Editing a nanobody against a HicB-like antitoxin

The starting design was a nanobody of 121 residues, modelled against a HicB-like antitoxin domain-containing protein from Dehalococcoides mccartyi.

Target sequence: METISKNLDYYMGLPYTVVIEPDEDNDGGTYYVARALELTGCIGDGDTPEEALESLAIHKRMWIESQLADGASIPEPQQKFNDYTKLIA

Starting nanobody sequence: QVQLQESGGGLVQAGGSLRLSCAASGTTLSDLRSGWYRQAPGKEREFVAAINIFGSTDYADSVKGRFTISRDNAKNTVYLQMNSLKPEDTAVYYCAVSFLNHGSYDNPDYWGQGTQVTVSS

This is the structural model for those sequences.
């Protein structure tokens, strides 16, 4: 069996799909939400897109650490290259 | 697993002060929005104060200018300094944390056990 380790560093280096969208808080101010689409519930937010991305990175690490501690599977990104690899395998 | 433990509650005279602490284990509070909530007998739980991962704070109107939320990252602890206490501040106070920095305060991801604050006239 191939012994490639899929640890925290492995998943943090994968090119997950990130979407950033503005949202409105109850006071009418604008903030930003960043989502890692392949990681259900893994989101970050902030007053700027840059803060939202920083928050997402923090929460992605925690999300992955929790899944690894539980022995749960972690989705990998569905990029074109990954999809192509599955098709030719 | 995330655990939040409040302390510092008790009985205090009106006009007095208390400092609540919430120590966390199983998580790093600098990575989460921390908040304080309270529930008086016969009432719904209400938001009191929050501090997000970037240090921005927010307060319920009823406590602005009297309560201060802060975080000590080295001790992995969030505080609520409560000054000029009034009988209507009597409640069980809960620490809670959320993965989100904005949006509704209604659904924190983890809750503490609560600590009683009683303000006598």
């Amino acid at each position: 069996m191939e012994t490639i380790s899929k640890n925290l560093d492995y998943y943090m280096g994968l090119p997950y799909t990130v979407v950033i969208e503005p949202d409105e808080d109850n006071d009418g101010g604008t903030y930003y939400v960043a989502r890692a689409l392949e990681l259900t519930g893994c989101i970050g937010d902030g007053d700027t897109p840059e803060e939202a991305l920083e928050s997402l990175a923090i929460h992605k690490r925690m999300w992955i650490e929790s899944q690894l501690a539980d022995g749960a599977s972690i989705p990998e990104p569905q990029q074109k290259f990954n999809d192509y690899t599955k098709l030719i395998a | 697993q995330v655990q939040l433990q409040e302390s510092g509650g008790g009985l205090v005279q009106a006009g007095g002060s208390l400092r609540l602490s919430c120590a966390a284990s199983g998580t790093t509070l600098s990575d989460l929005r921390s908040g304080w909530y309270r529930q008086a007998p016969g009432k719904e739980r209400e938001f009191v104060a929050a501090i997000n991962i970037f240090g921005s704070t927010d307060y319920a109107d009823s406590v602005k200018g009297r309560f201060t939320i802060s975080r000590d990252n080295a001790k992995n602890t969030v505080y609520l300094q409560m000054n000029s206490l009034k009988p209507e501040d009597t409640a069980v106070y809960y620490c809670a944390v959320s993965f989100l920095n904005h949006g509704s305060y209604d659904n924190p991801d983890y809750w503490g056990q609560g600590t009683q604050v009683t303000v006598s006239s």

Residues are numbered sequentially along each chain, without an antibody numbering scheme. All structures and binding outcomes here were computed, and none was measured.

The nanobody sat across a helix and the neighboring strands. Along the target's helix, D31 of CDR1 touched I58 and M62, L32 touched M62, and I53 and F54 of CDR2 met S55 and E51, respectively. In CDR3, F99 lay against target H59 and M62, and L100 against target I43. Binder N101 and H102 both hydrogen-bonded to the target's strand residue D45. This design served as the initial reference, and any candidate that outperformed the reference replaced it.

With F54W/F99Y, predicted binding was much stronger, and the candidate became the reference. The pose shifted: Y99 lay against target I43, H59 and W63, while binder H102 and G103 gained hydrogen bonds to target D25. W54 had no lasting contact where phenylalanine had touched target E51. The new CDR3 contacts may explain the gain, but neither edit could be credited alone.

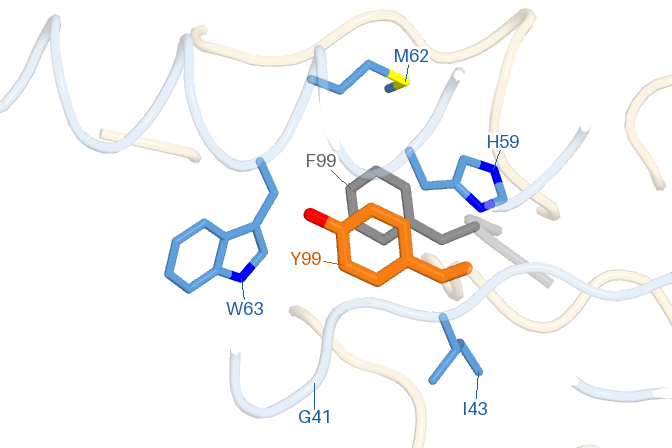
F99Y is shown near I43, H59, M62 and W63, with the old side chain gray, the new one orange and target residues blue. Each close-up shows one of several predicted models, with close polar atoms joined by dashes; the text goes by what most predictions agree on, which may be fewer bonds.

L100F/S104D was predicted to diminish binding greatly and was dropped. F100 still touched target I43 and D45 but exchanged V33 for Y31, while D104, like the serine, only grazed target N26. The nanobody moved, and its D31 lost hold of target H59 and M62. The ring at 100 may have been too bulky to lie against the strands as leucine had.

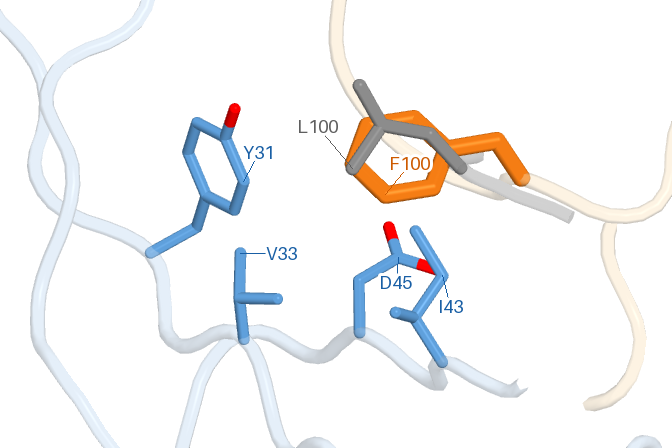
L100F is shown beside target Y31, V33, I43 and D45.

L32Y/Y99N was predicted to bind much more weakly. Y32 kept the contact with target M62, but N99 reached only H59, giving up I43 and W63. In the altered pose, CDR3 also lost its hydrogen bonds to target D25. A small polar amide probably could not cover the surface that the aromatic ring had.

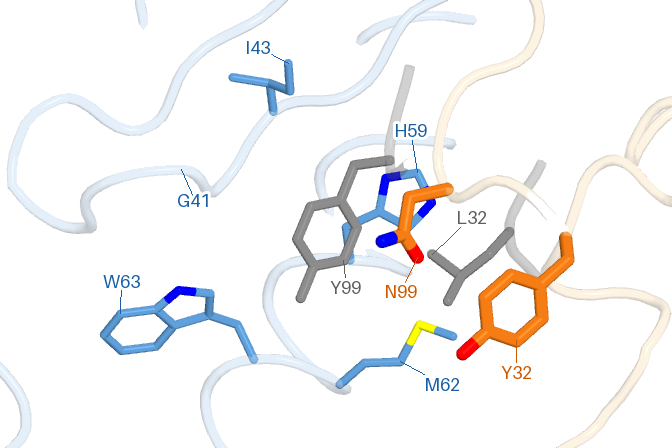
Y99N and L32Y are shown near target I43, H59, M62 and W63.

Predicted binding was far weaker for T28L/Y105I. Binder T28 and Y105 had only brushed target M62 and N26, respectively, and neither replacement held a contact. The pose changed and binder D31 lost target H59 and M62, but the faint original contacts did not explain so large an effect.

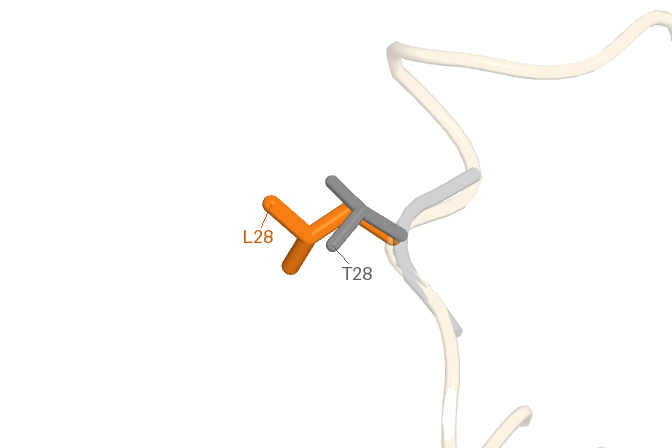
T28L is shown with the old binder laid onto the new pose and no target residue close enough to draw.

D31F/G103I was predicted to impair binding. F31 still met target I58 and M62 but lost the backbone hydrogen bond to H59. G103 had bonded through its backbone to target D25 and N26, whereas I103 made no stable contact. Binder W54 gained contacts on the helix as the pose moved, apparently without making up for the losses.

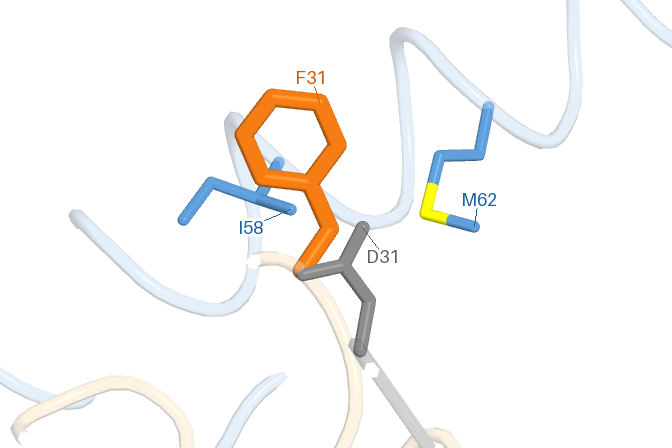
D31F is shown against target I58 and M62.

G103P/S104D was predicted to boost binding, and both edits were carried forward. Proline gave up the glycine's backbone bonds, but D104 packed against target D25 and N26 and hydrogen-bonded to N26 and its backbone, despite the nearby negative charge of D25. The nanobody resettled, bringing I53 onto target S55 and W54 onto G46 and E51. S104D had fared badly alongside L100F, so its value may depend on context, perhaps on proline shaping the loop.

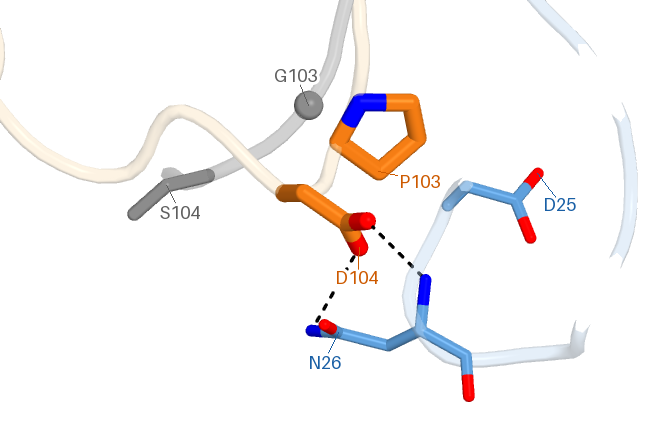
S104D and G103P are shown near target D25 and N26, with the old binder laid onto the new pose.

L32F/Y105L was predicted to bind more tightly and became the reference. F32 rested on target M62 as leucine had, and L105 kept the tyrosine's packing on target Y31 and D45 without its hydrogen bond to Y31. An aromatic ring can sit well on methionine, but no new contact accounted for the gain.

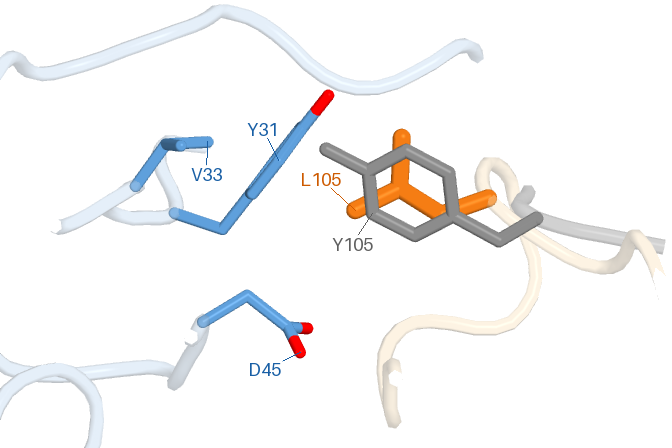
Y105L is shown beside target Y31, V33 and D45.

F32M/Y99K was predicted to impair binding severely. M32 still touched target M62, but K99 contacted only H59, whereas tyrosine had covered both. Binder D31 also lost M62, and H102 lost its bond to target D25. Flexible chains probably enclosed the target's methionine less well than the rings had.

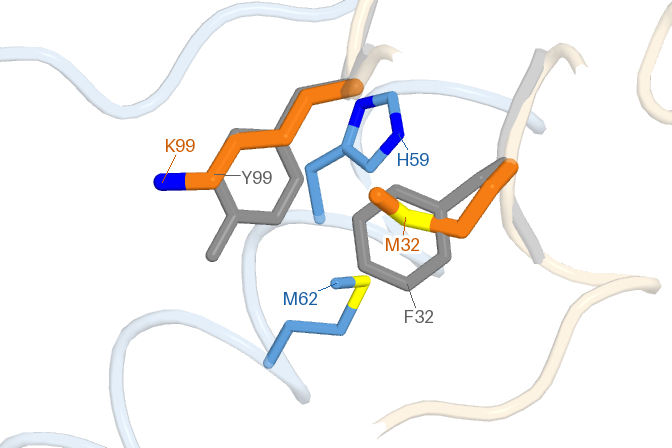
Y99K and F32M are shown near target H59 and M62.

For L100I/D104G, predicted binding was weaker. Leucine had spanned target I43, G44 and D45, but isoleucine, which branches closer to the backbone, reached only I43. Glycine lost all the aspartate's contacts with target D25 and N26. Either loss could have mattered.

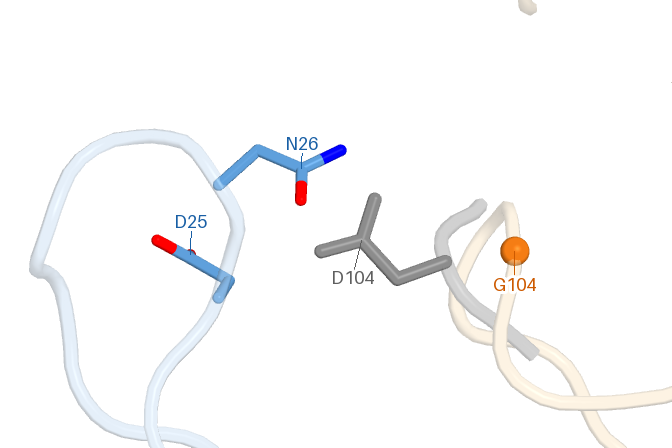
D104G is shown beside target D25 and N26.

N101F/D104Y was predicted to diminish binding sharply, and no reliable pose emerged. In the reference, N101 had bonded through its backbone to target D45, and D104 had bonded to target N26. Large rings may not have fitted these polar sites, though no contacts were available to confirm this.

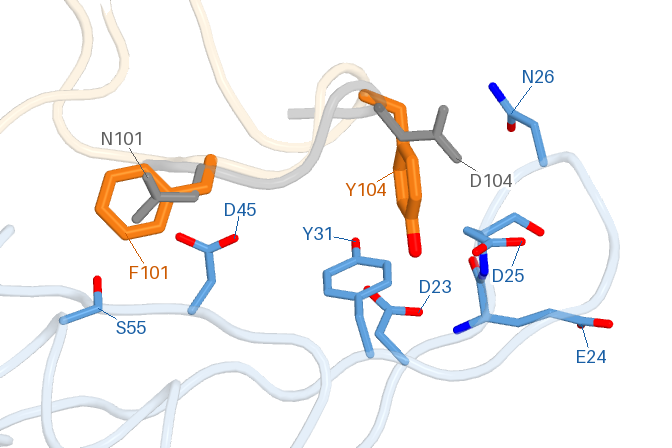
D104Y and N101F are shown near target D25, N26, D45 and S55, with the variant laid onto the earlier design's pose.

I53N/W54L was predicted to bind far more weakly. N53 lost the contact with target S55. Tryptophan had covered target G46, E51, E54 and S55 and hydrogen-bonded to E54, while leucine merely grazed E51. A broad ring bearing a hydrogen-bond donor seemed well suited to this acidic patch, although the edit at 53 may have shared the blame.

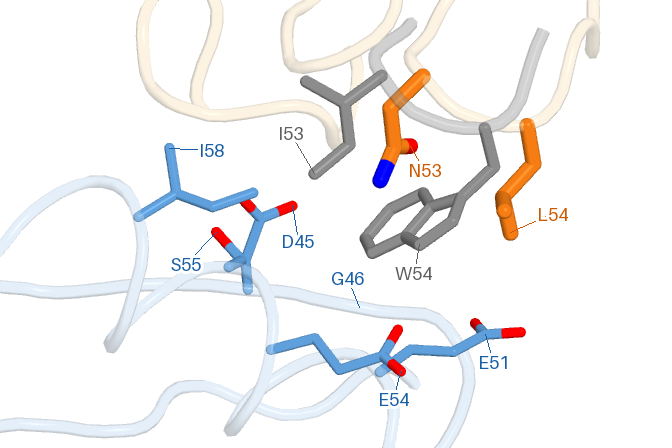
W54L and I53N are shown near target G46, E51, E54 and S55.

Y99F/L105Y, which restored two starting residues, was predicted to impair binding. F99 kept target H59 and M62, and Y105 kept its packing while regaining the hydrogen bond to target Y31. The contacts did not explain the decline, and an added hydrogen bond was no guarantee of improvement.

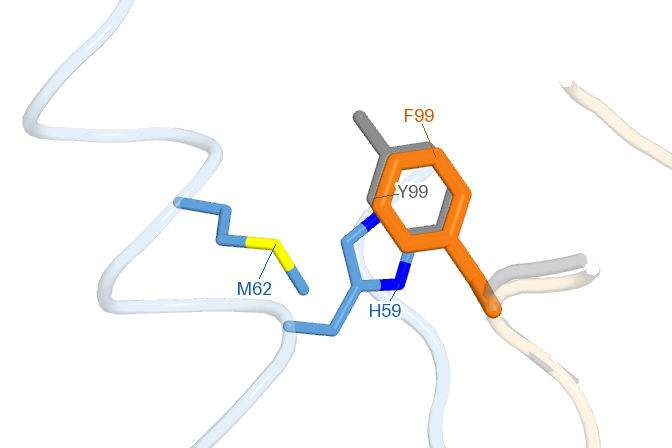
Y99F is shown against target H59 and M62.

Predicted binding was weaker with D104N/L105I. Asparagine removed the like-charge pairing with target D25, kept the bonds to N26 and added one to the backbone of E24. I105 touched target Y31 and D45 as leucine had. These seemingly favorable contacts left the outcome unexplained.

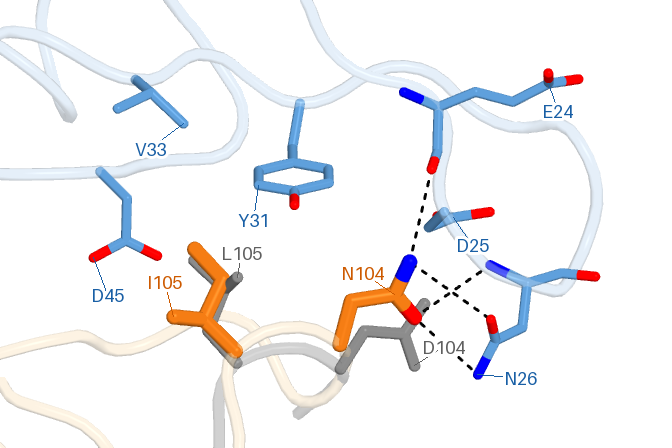
D104N and L105I are shown near target E24, D25, N26, Y31 and D45.

D31E/L100Q was predicted to diminish binding. Glutamate preserved the aspartate's salt bridge to target R61 and its contact with I58, but lost M62. Q100 only skimmed target I43 and D45, where leucine had packed. Keeping the charge at 31 apparently did not offset the poorer packing.

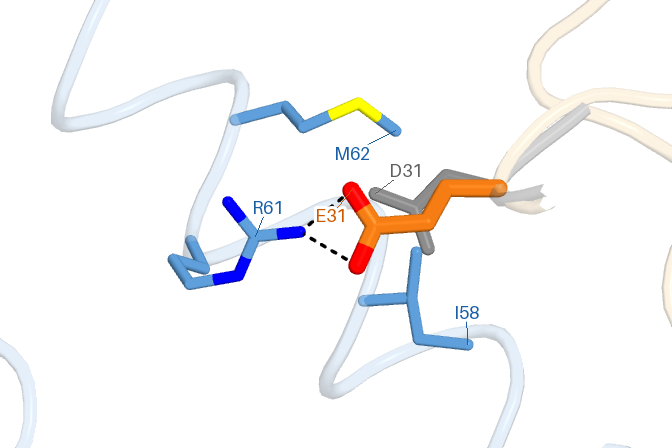
D31E is shown beside target I58, R61 and M62.

L100R/D104A was predicted to bind more weakly. Arginine retained only target I43 of the leucine's partners, and alanine touched target D25 but could not bond to N26. Binder N101 gained a hydrogen bond to target S55, which seemed too little compensation.

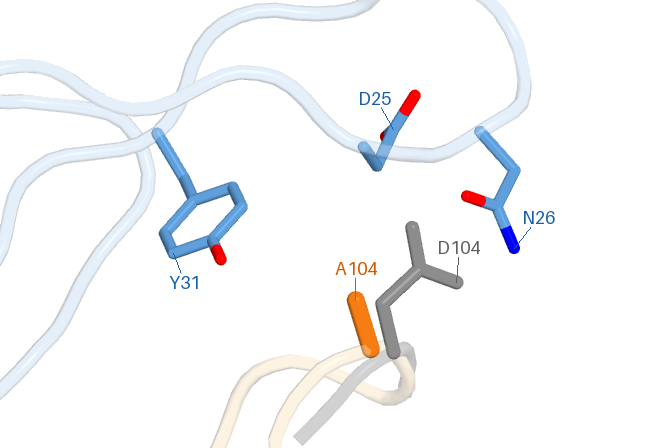
D104A is shown near target D25, N26 and Y31.

With L100R/N101D, predicted binding was much weaker. R100 touched target I43 and this time formed a salt bridge with D45, though it lacked the leucine's contact with G44. D101 kept the backbone bond to target D45 and bonded to S55, but placed its own negative charge near D45. That repulsion may have contributed, along with binder H102 losing its bond to target D25.

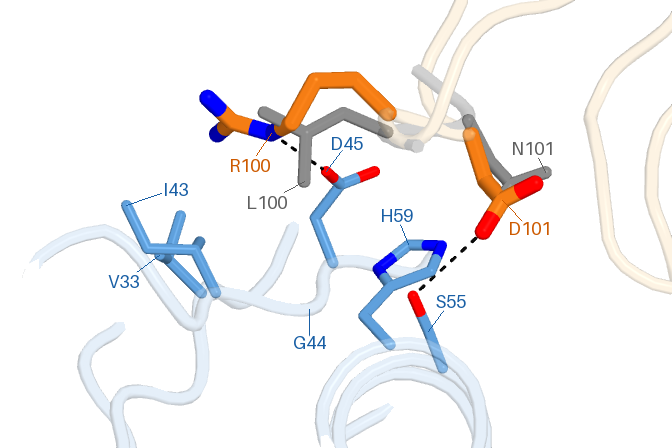
L100R and N101D are shown near target I43, G44, D45 and S55.

W54H/L100D was predicted to impair binding greatly and gave no trustworthy pose. Histidine offered a smaller ring for the patch around target E51 and E54, and aspartate put an acid where leucine had lain on target I43 and the acidic D45. Both were plausible causes.

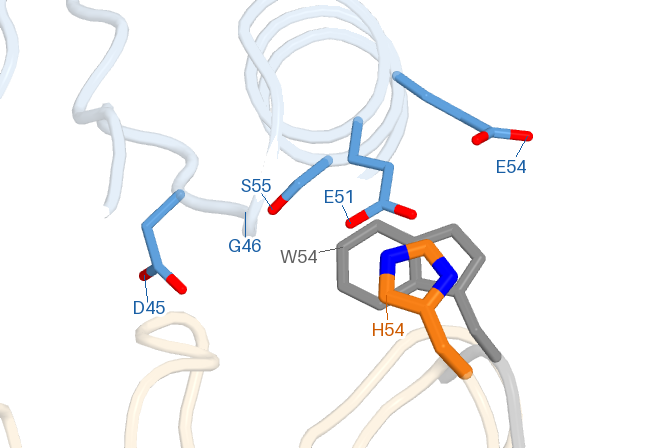
W54H is shown near target G46, E51, E54 and S55.

Y99K/D104N was predicted to diminish binding. Lysine again contacted target H59 without reaching M62. N104 packed on target D25 and Y31 and still bonded to N26, though not to its backbone. The result was consistent with a preference for a ring at 99, without isolating it.

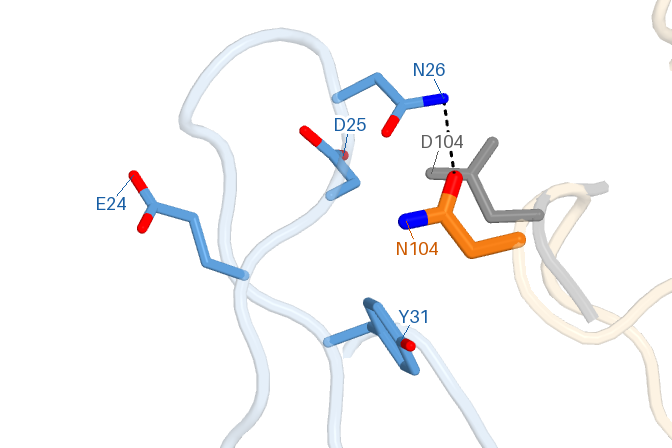
D104N is shown beside target E24, D25, N26 and Y31.

The best design overall carried L32F/F54W/F99Y/G103P/S104D/Y105L. It was predicted to bind much more tightly than the starting nanobody, with a confidently modelled interface.

Final nanobody sequence: QVQLQESGGGLVQAGGSLRLSCAASGTTLSDFRSGWYRQAPGKEREFVAAINIWGSTDYADSVKGRFTISRDNAKNTVYLQMNSLKPEDTAVYYCAVSYLNHPDLDNPDYWGQGTQVTVSS

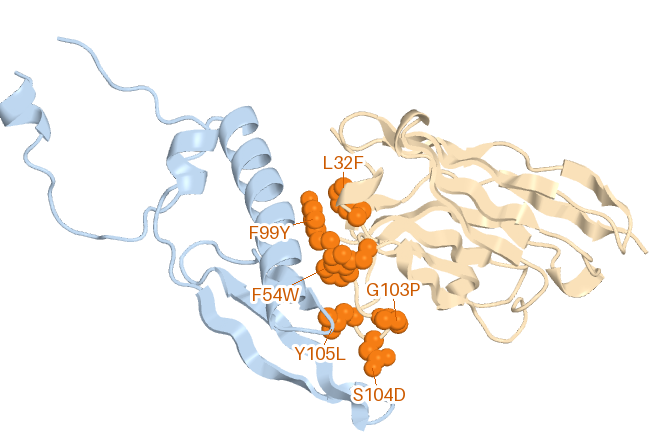
The whole final complex is shown with the target pale blue, the binder pale orange and side chains that differ from the start as orange spheres.

Because the edits came in pairs, the preferences at single positions remained inferences. On the target's helix, the predictions favored aromatic rings at binder 32 and 99 around M62 and H59, and aspartate at 31 beside I58 and R61. They favored isoleucine at 53 against S55, and tryptophan at 54 across G46, E51 and E54. On the target's strands, they favored leucine at 100 over I43 to D45, leucine at 105 against Y31, and N101 and H102 bonding through their backbones to D45. Proline at 103 with aspartate at 104 suited the target's D25 and N26. The predictions argued against non-aromatic residues at 99, smaller side chains at 54, replacing the leucine at 100, a ring or an acid at 101, and giving up the hydrogen bonds from 104 to target N26.